# Designing a minibinder for a ToxN/AbiQ family toxin

The target is a type III toxin-antitoxin system ToxN/AbiQ family toxin from Clostridia.

Target sequence: MESKKIYELHYLSESFYIKYNPTEYTEIEHKLQRPYIVLLIEIDNNTFALPLRTNVKHSNCYKFQYSSRPTDSITGIDFSKAVIVNEQEYIGEPAEIDNKEYVELNDRISFIVSKFRTYLKGYYTYVSGKANEYQAKKYQYTTLKYFHKELGI

Starting binder: NSAAENPKILEWLAWIVRRMFERSGSAERTWERLEKLLEENGFSAEIIEFARRELEELDAERQ

Co-folded model of the target and the binder:
Amino acid sequence: MESKKIYELHYLSESFYIKYNPTEYTEIEHKLQRPYIVLLIEIDNNTFALPLRTNVKHSNCYKFQYSSRPTDSITGIDFSKAVIVNEQEYIGEPAEIDNKEYVELNDRISFIVSKFRTYLKGYYTYVSGKANEYQAKKYQYTTLKYFHKELGI
Amino acid sequence: NSAAENPKILEWLAWIVRRMFERSGSAERTWERLEKLLEENGFSAEIIEFARRELEELDAERQ
């Protein structure tokens, strides 16, 4: 059995951004040149894509420790801006990122996926009405609200 | 005024039109796909007309 790759780096396609346009989906990032980590392992029967962002100020992310980027820009994987890309046509061209970030990503991908699974589980608690006020603020502007059909919630 | 969204949508759409045109190399193929995507996703006739004009301008520049 061949070892399966855990992720690929892609931009998202024009079809994705037309479907998830900035008028209706304001919390989704709409820079066409933004790299996404497309998870090749399905989570809750969905293909998730997680954006890389600079200047991530909140804690719902994985922040890179090693980067060749300017030090005044904090690069991270923003779980709060996750999207579901279940149609192949939503996945665009391959993307490239900073070499040090790429090495760290490959070393830590299982940990990153684990942190994302925790974020997602907390969102289900929030939607169920069981989240306290502190937890509810974590999800106030999450993109996951746009994918309830795909999530079955 | 809450309407900051309109300039953002036009800038974003112009970028999409350019990317689709560059990928296909054909204004006719681009418009077939773009018009369908915009209609299926509920964009107004004004926005669709903007996209058409952007594509025509890009095609003319390439000629």

All structures and binding effects here are computed predictions, not measurements.

## E5D/I9L/L37Y

The binder's Ile9 rests on target Pro22 and its Leu37 on target Ile18, while Glu5 has no stable contact. With these substitutions included, the binder is predicted to underperform the starting design, which remains the incumbent. No reliable pose emerges, so the contacts cannot explain the loss.

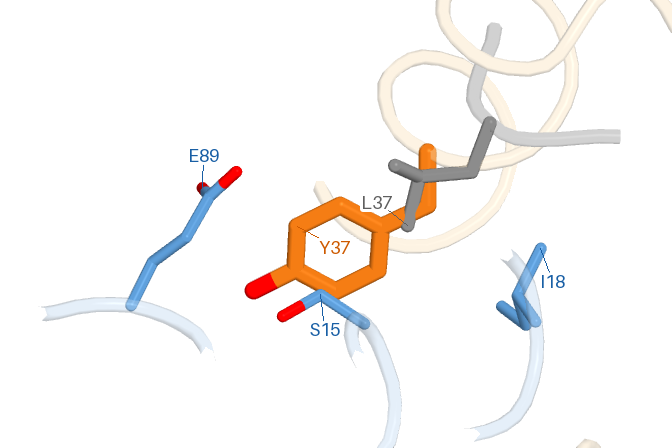
L37Y near target Ser15, Ile18 and Glu89, with the old side chain gray, the new one orange and target residues blue. These views use one predicted model apiece and draw its polar contacts as dashes; the text counts only contacts that most of the models share.

## E5Q

This mutant neutralizes the binder's Glu5, a loop residue without a lasting target contact. All told, its predicted binding is about the same, and Glu5 stays. Glutamine finds no partner either, so this charge probably matters little.

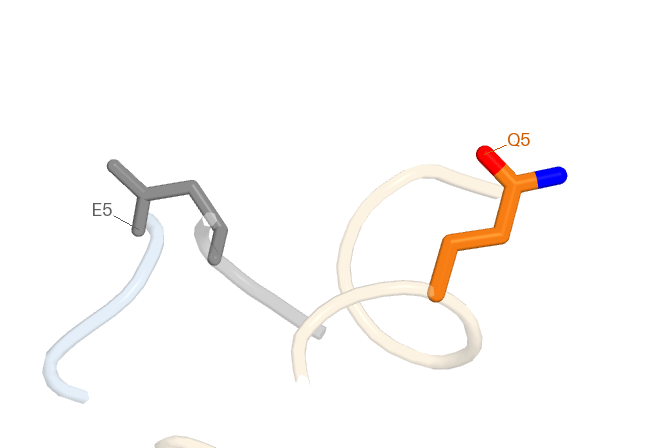
E5Q, with the old binder overlaid on the new pose and no target residue close enough to draw.

## M20A/K36R/F43Y

Binder Met20 in helix 1 touches target Glu14, and loop residue Phe43 touches target Asn21. Lys36 in helix 2 has no steady partner. Set against the incumbent, this mutant is predicted to bind better, and all three substitutions carry forward.

Ala20 still meets Glu14, Arg36 remains unpaired, and Tyr43 lies against target Ile18 and hydrogen-bonds to its backbone. Binder Arg19 also gains a bond to the target's Leu12 backbone. The tyrosine hydroxyl and the reduced bulk at 20 could both help, but their effects are not separated.

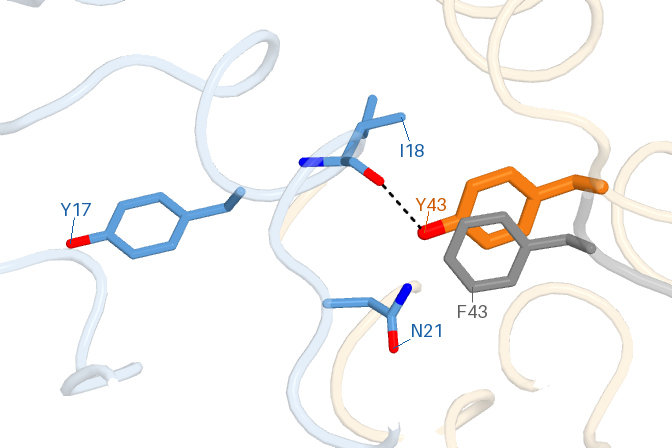
F43Y beside target Tyr17, Ile18 and Asn21.

## A20F

The binder's small Ala20 sits against target Glu14. With phenylalanine there, the binder is expected to fall far behind the incumbent, so alanine stays. The ring reaches target Ile18 as well, but binder Ile16 loses target Tyr17 and Arg19 loses its Leu12 bond. The extra bulk probably pushes helix 1 out of position.

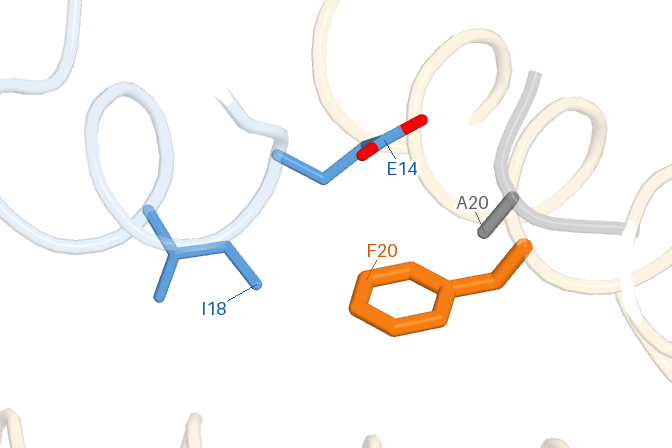
A20F with target Glu14 and Ile18.

## R33Y

In the incumbent, Arg33 of helix 2 forms a salt bridge with target Glu14. Overall, the R33Y mutant is predicted to bind far more strongly, and it takes over.

Tyr33 packs against Glu14 and hydrogen-bonds to both that residue and the target's Ser15 backbone. Binder Arg36 now pairs with target Glu89. A rigid ring with a hydroxyl may suit this spot better than a flexible charge, since it offers packing and a polar partner together.

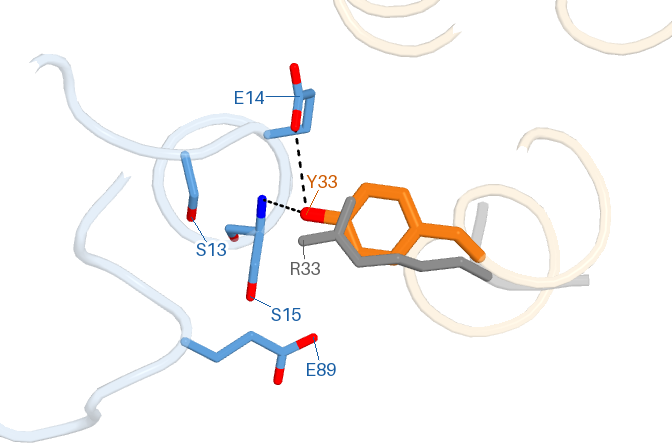
R33Y among target Ser13, Glu14, Ser15 and Glu89.

## L38F

Leu38 in the binder's helix 2 contacts target Ile18. Compared with the incumbent, L38F has roughly equivalent predicted binding and is not kept. Phenylalanine retains the contact while binder Trp12 loses its own with Ile18, so the larger side chain seems to offer no net benefit.

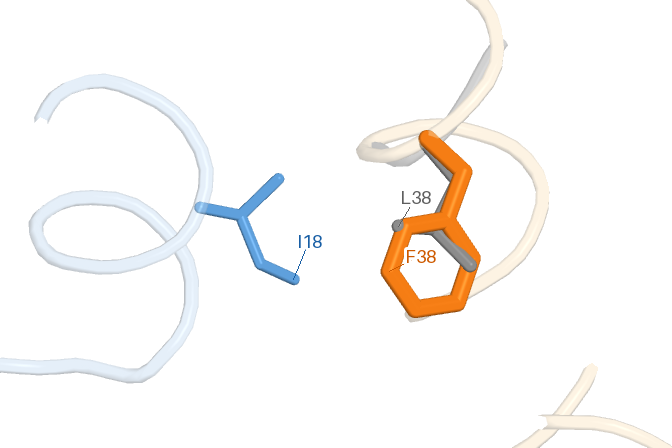
L38F next to target Ile18.

## W12F

Trp12 in the binder's helix 1 covers target Tyr17, Ile18, Asn21 and Pro22. With phenylalanine in its place, the binder should track the incumbent closely in predicted binding, so tryptophan stays. Phe12 keeps Tyr17 and Pro22 and trades the others for His30 and Leu32. This patch apparently accepts either ring.

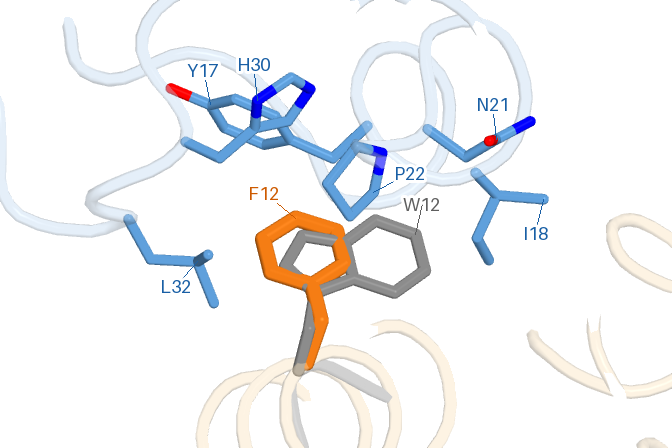
W12F with target Tyr17, Ile18, Asn21, Pro22, His30 and Leu32.

## I9L

Binder Ile9, in helix 1, now touches target Asn21 and Thr23. All told, the I9L mutant binds more strongly in the prediction and becomes the incumbent.

Leu9 touches only Asn21. Binder Trp12 shifts from target Ile18 and Asn21 toward His30 and Lys31, and bonds to the Tyr17 backbone. Leucine's different branching and greater helix preference may let this region settle better. The first mutant also contained I9L, but its other substitutions or different background may have masked the benefit.

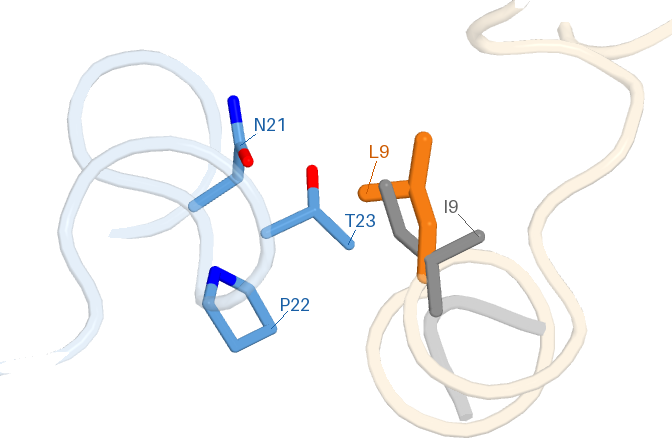
I9L beside target Asn21, Pro22 and Thr23.

## R19D

Arg19 in the binder's helix 1 makes a salt bridge with target Glu14, hydrogen-bonds to the Leu12 and Leu32 backbones, and lies against Leu32. Weighed against the incumbent, R19D is predicted to bind far worse and is dropped. Aspartate still touches Leu32 but loses those polar links and puts a negative charge beside Glu14. Repulsion likely compounds the missing bonds.

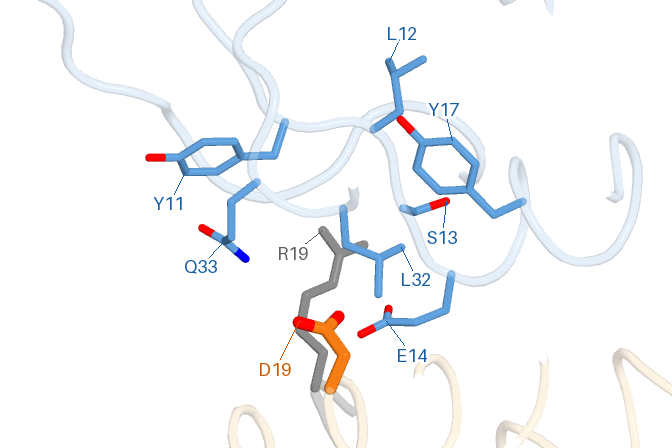
R19D among target residues including Leu12, Glu14 and Leu32.

## W12F with Leu9 present

Binder Trp12 now bonds to the target's Tyr17 backbone and contacts Tyr17, Pro22, His30, Lys31 and Leu32. With W12F included, predicted binding again stays close to the incumbent's, and tryptophan is retained. Phenylalanine gives up the hydrogen bond and Lys31, suggesting that aromatic packing matters more than the indole's bond.

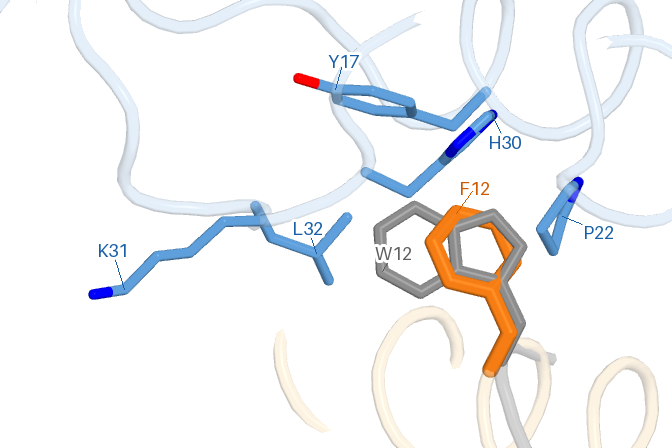
W12F with target Tyr17, Pro22, His30, Lys31 and Leu32.

## K8F

Lys8 in the binder's helix 1 leans on target Pro22. On balance, K8F is predicted to bind more weakly, so lysine stays. Phe8 also meets Pro22, but binder Leu9 moves off target Asn21, and Trp12 loses His30 and its Tyr17 bond. The ring may disturb how its neighbors sit.

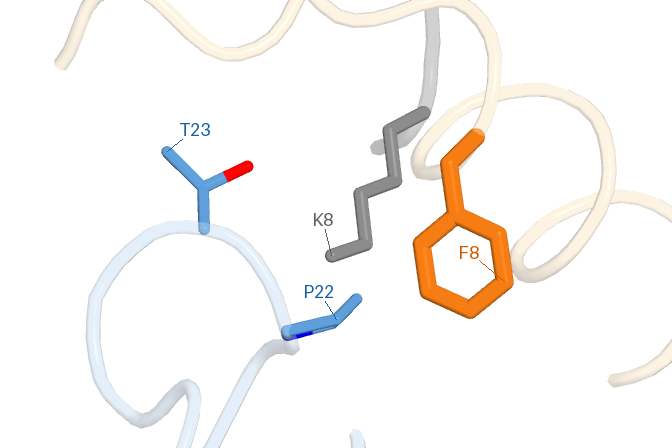
K8F near target Pro22 and Thr23.

## L38M

This mutant replaces binder Leu38, which rests on target Ile18, with methionine. Its predicted binding is judged about equal to the incumbent's, and leucine stays. Methionine keeps the same contact, so the position seems tolerant of different hydrophobic shapes.

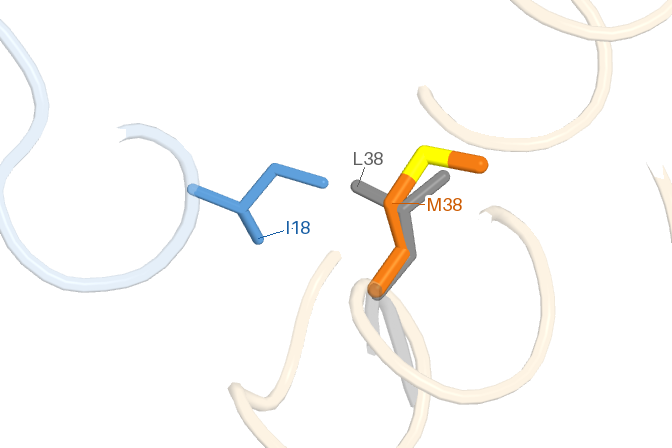
L38M next to target Ile18.

## A20G

Binder Ala20 presents just a methyl group to target Glu14. With glycine there, the binder is expected to underperform the incumbent, which stays. Gly20 hardly reaches Glu14, and binder Tyr33 loses its hydrogen bond to that residue. Alanine probably fills a tight space while supporting the helix better than glycine.

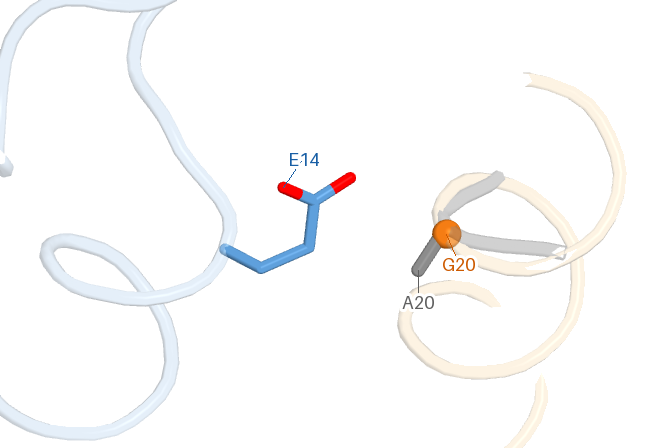
A20G facing target Glu14.

## N6K/R36K/N41I

The binder's Asn6 touches target Thr23, Arg36 pairs with target Glu89, and Asn41 contacts target Ile18 and Lys19. Taken together, the substitutions give far weaker predicted binding and are discarded. The mutant has no dependable pose, so neither a mechanism nor a single culprit can be identified.

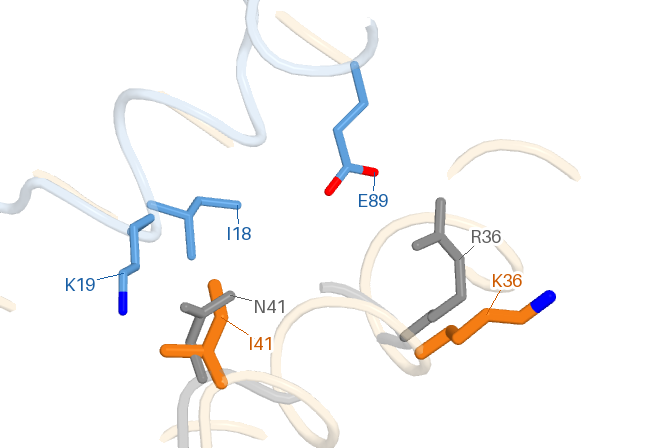
N41I and R36K with target Ile18, Lys19 and Glu89.

## R19S

Serine replaces binder Arg19, the residue linking target Glu14 with the Leu12 and Leu32 backbones. Against the incumbent, predicted binding is worse, and arginine stays. Ser19 hydrogen-bonds to Glu14 but reaches neither backbone. The loss is milder than with aspartate, plausibly because serine avoids charge repulsion.

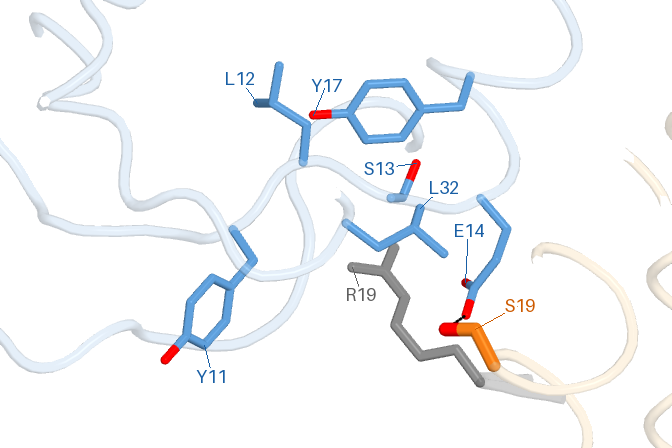
R19S among target residues including Leu12, Glu14 and Leu32.

## R19I/Y33Q/L37Q

Binder Arg19 and Tyr33 both make polar contacts with target Glu14, while Leu37 packs against Glu14, Ser15 and Ile18. With all three replaced, the binder is predicted to trail the incumbent by far, so none carries forward.

Ile19 touches only target Leu32, Gln33 has no stable partner, and Gln37 keeps just Ser15 and Ile18. Their collective withdrawal from Glu14 is a likely cause, though the individual costs are unknown.

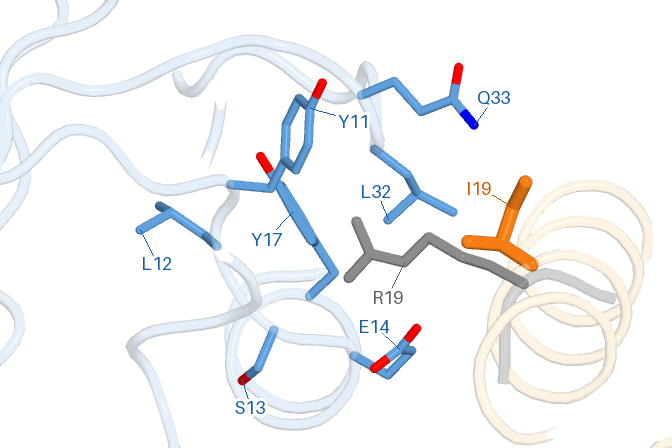
R19I among target residues including Leu12, Glu14 and Leu32.

## L9Q/R36Y/L38F

Binder Leu9 contacts target Asn21, Arg36 pairs with target Glu89, and Leu38 touches target Ile18. All told, this mutant is predicted to bind far more weakly and is set aside.

Gln9 bonds to target Thr23, Tyr36 loses the salt bridge, and Phe38 keeps Ile18. Binder Trp12 also slips off target Lys31 and Leu32. Since L38F alone was about neutral earlier, the other substitutions are the likelier causes.

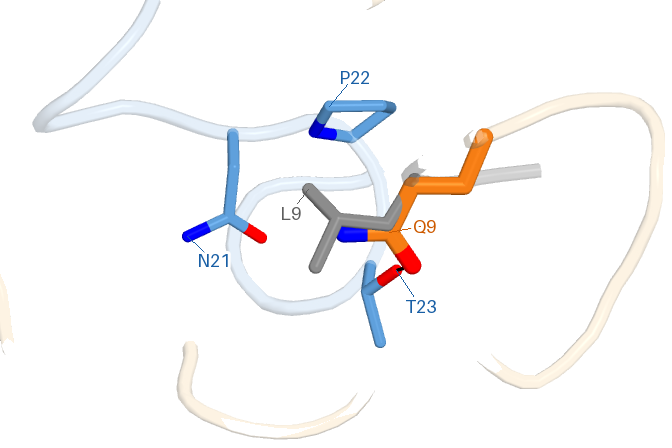
L9Q beside target Asn21, Pro22 and Thr23.

## I16A

Ile16 in the binder's helix 1 nestles among target Glu14, Tyr17, Ile18 and Leu32. Compared with the incumbent, I16A has far worse predicted binding and is rejected. Alanine only grazes Glu14 and Leu32, and binder Trp12 and Arg19 lose their backbone bonds to target Tyr17 and Leu12, respectively. Removing this hydrophobic bulk probably leaves a central gap.

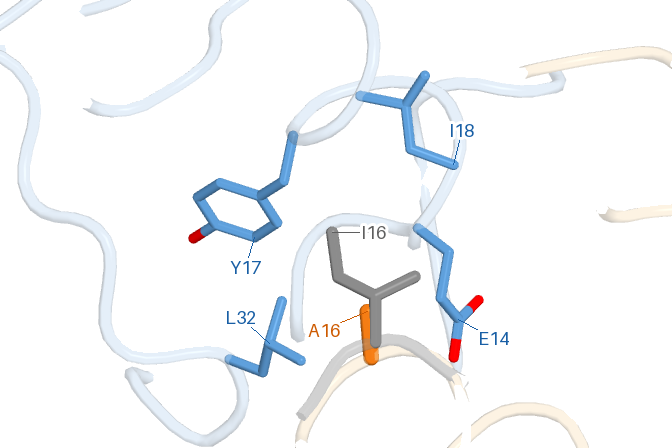
I16A with target Glu14, Tyr17, Ile18 and Leu32.

## L34R

Leu34 in the binder's helix 2 lies against target Glu14. With arginine there, the binder is expected to fall far short of the incumbent, so leucine stays. Arg34 forms a salt bridge with Glu14, but binder Arg19 loses both its own bridge and its bond to target Leu12. The new arginine apparently displaces a better-connected one.

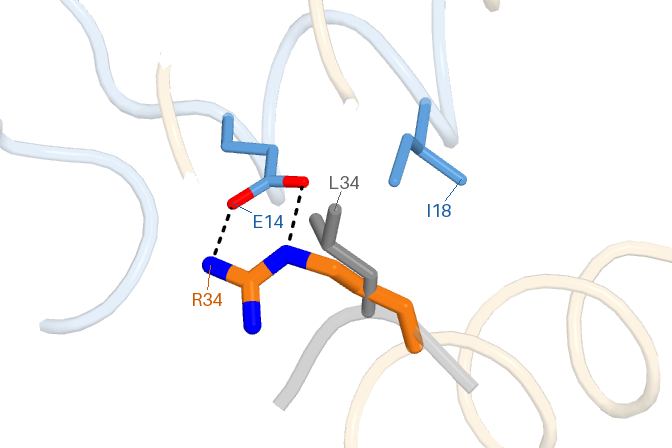
L34R near target Glu14 and Ile18.

## What this target wants

The best design carries I9L/M20A/R33Y/K36R/F43Y. It has a confidently modeled interface and is predicted to bind far better than the starting binder.

Final sequence: NSAAENPKLLEWLAWIVRRAFERSGSAERTWEYLERLLEENGYSAEIIEFARRELEELDAERQ

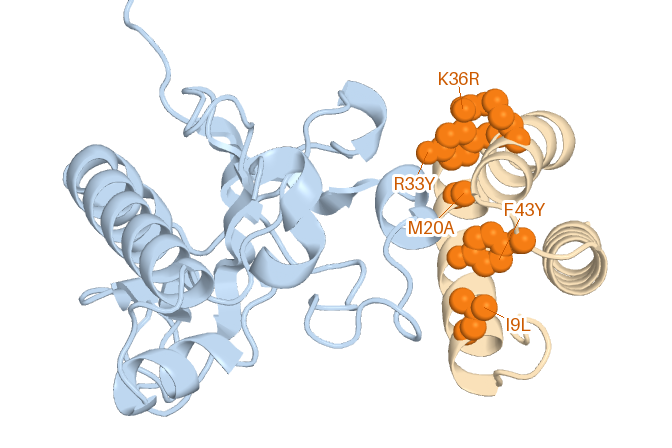
The final complex, with the target pale blue, the binder pale orange and the side chains that differ from the start as orange spheres.

The predictions favor a binder that closely surrounds target Glu14. On the binder, that means arginine at 19 for charge pairing and backbone bonds, tyrosine at 33, alanine at 20 and leucine at 34. Binder Arg23 also pairs with Glu14, though it was never varied.

For the neighboring surface around target Tyr17, Ile18, Pro22 and Leu32, they favor isoleucine's bulk at binder position 16, tryptophan or phenylalanine at 12, and leucine at 9. Position 38 accepts leucine, methionine or phenylalanine. Binder Leu37 and Tyr43 against target Ile18, and Arg36 opposite target Glu89, fit the model but were never tested individually.

The predictions argue against a short or acidic residue at binder position 19, phenylalanine or glycine at 20, alanine at 16, phenylalanine at 8 and a competing arginine at 34. When a substitution adds a contact, check which existing ones it costs.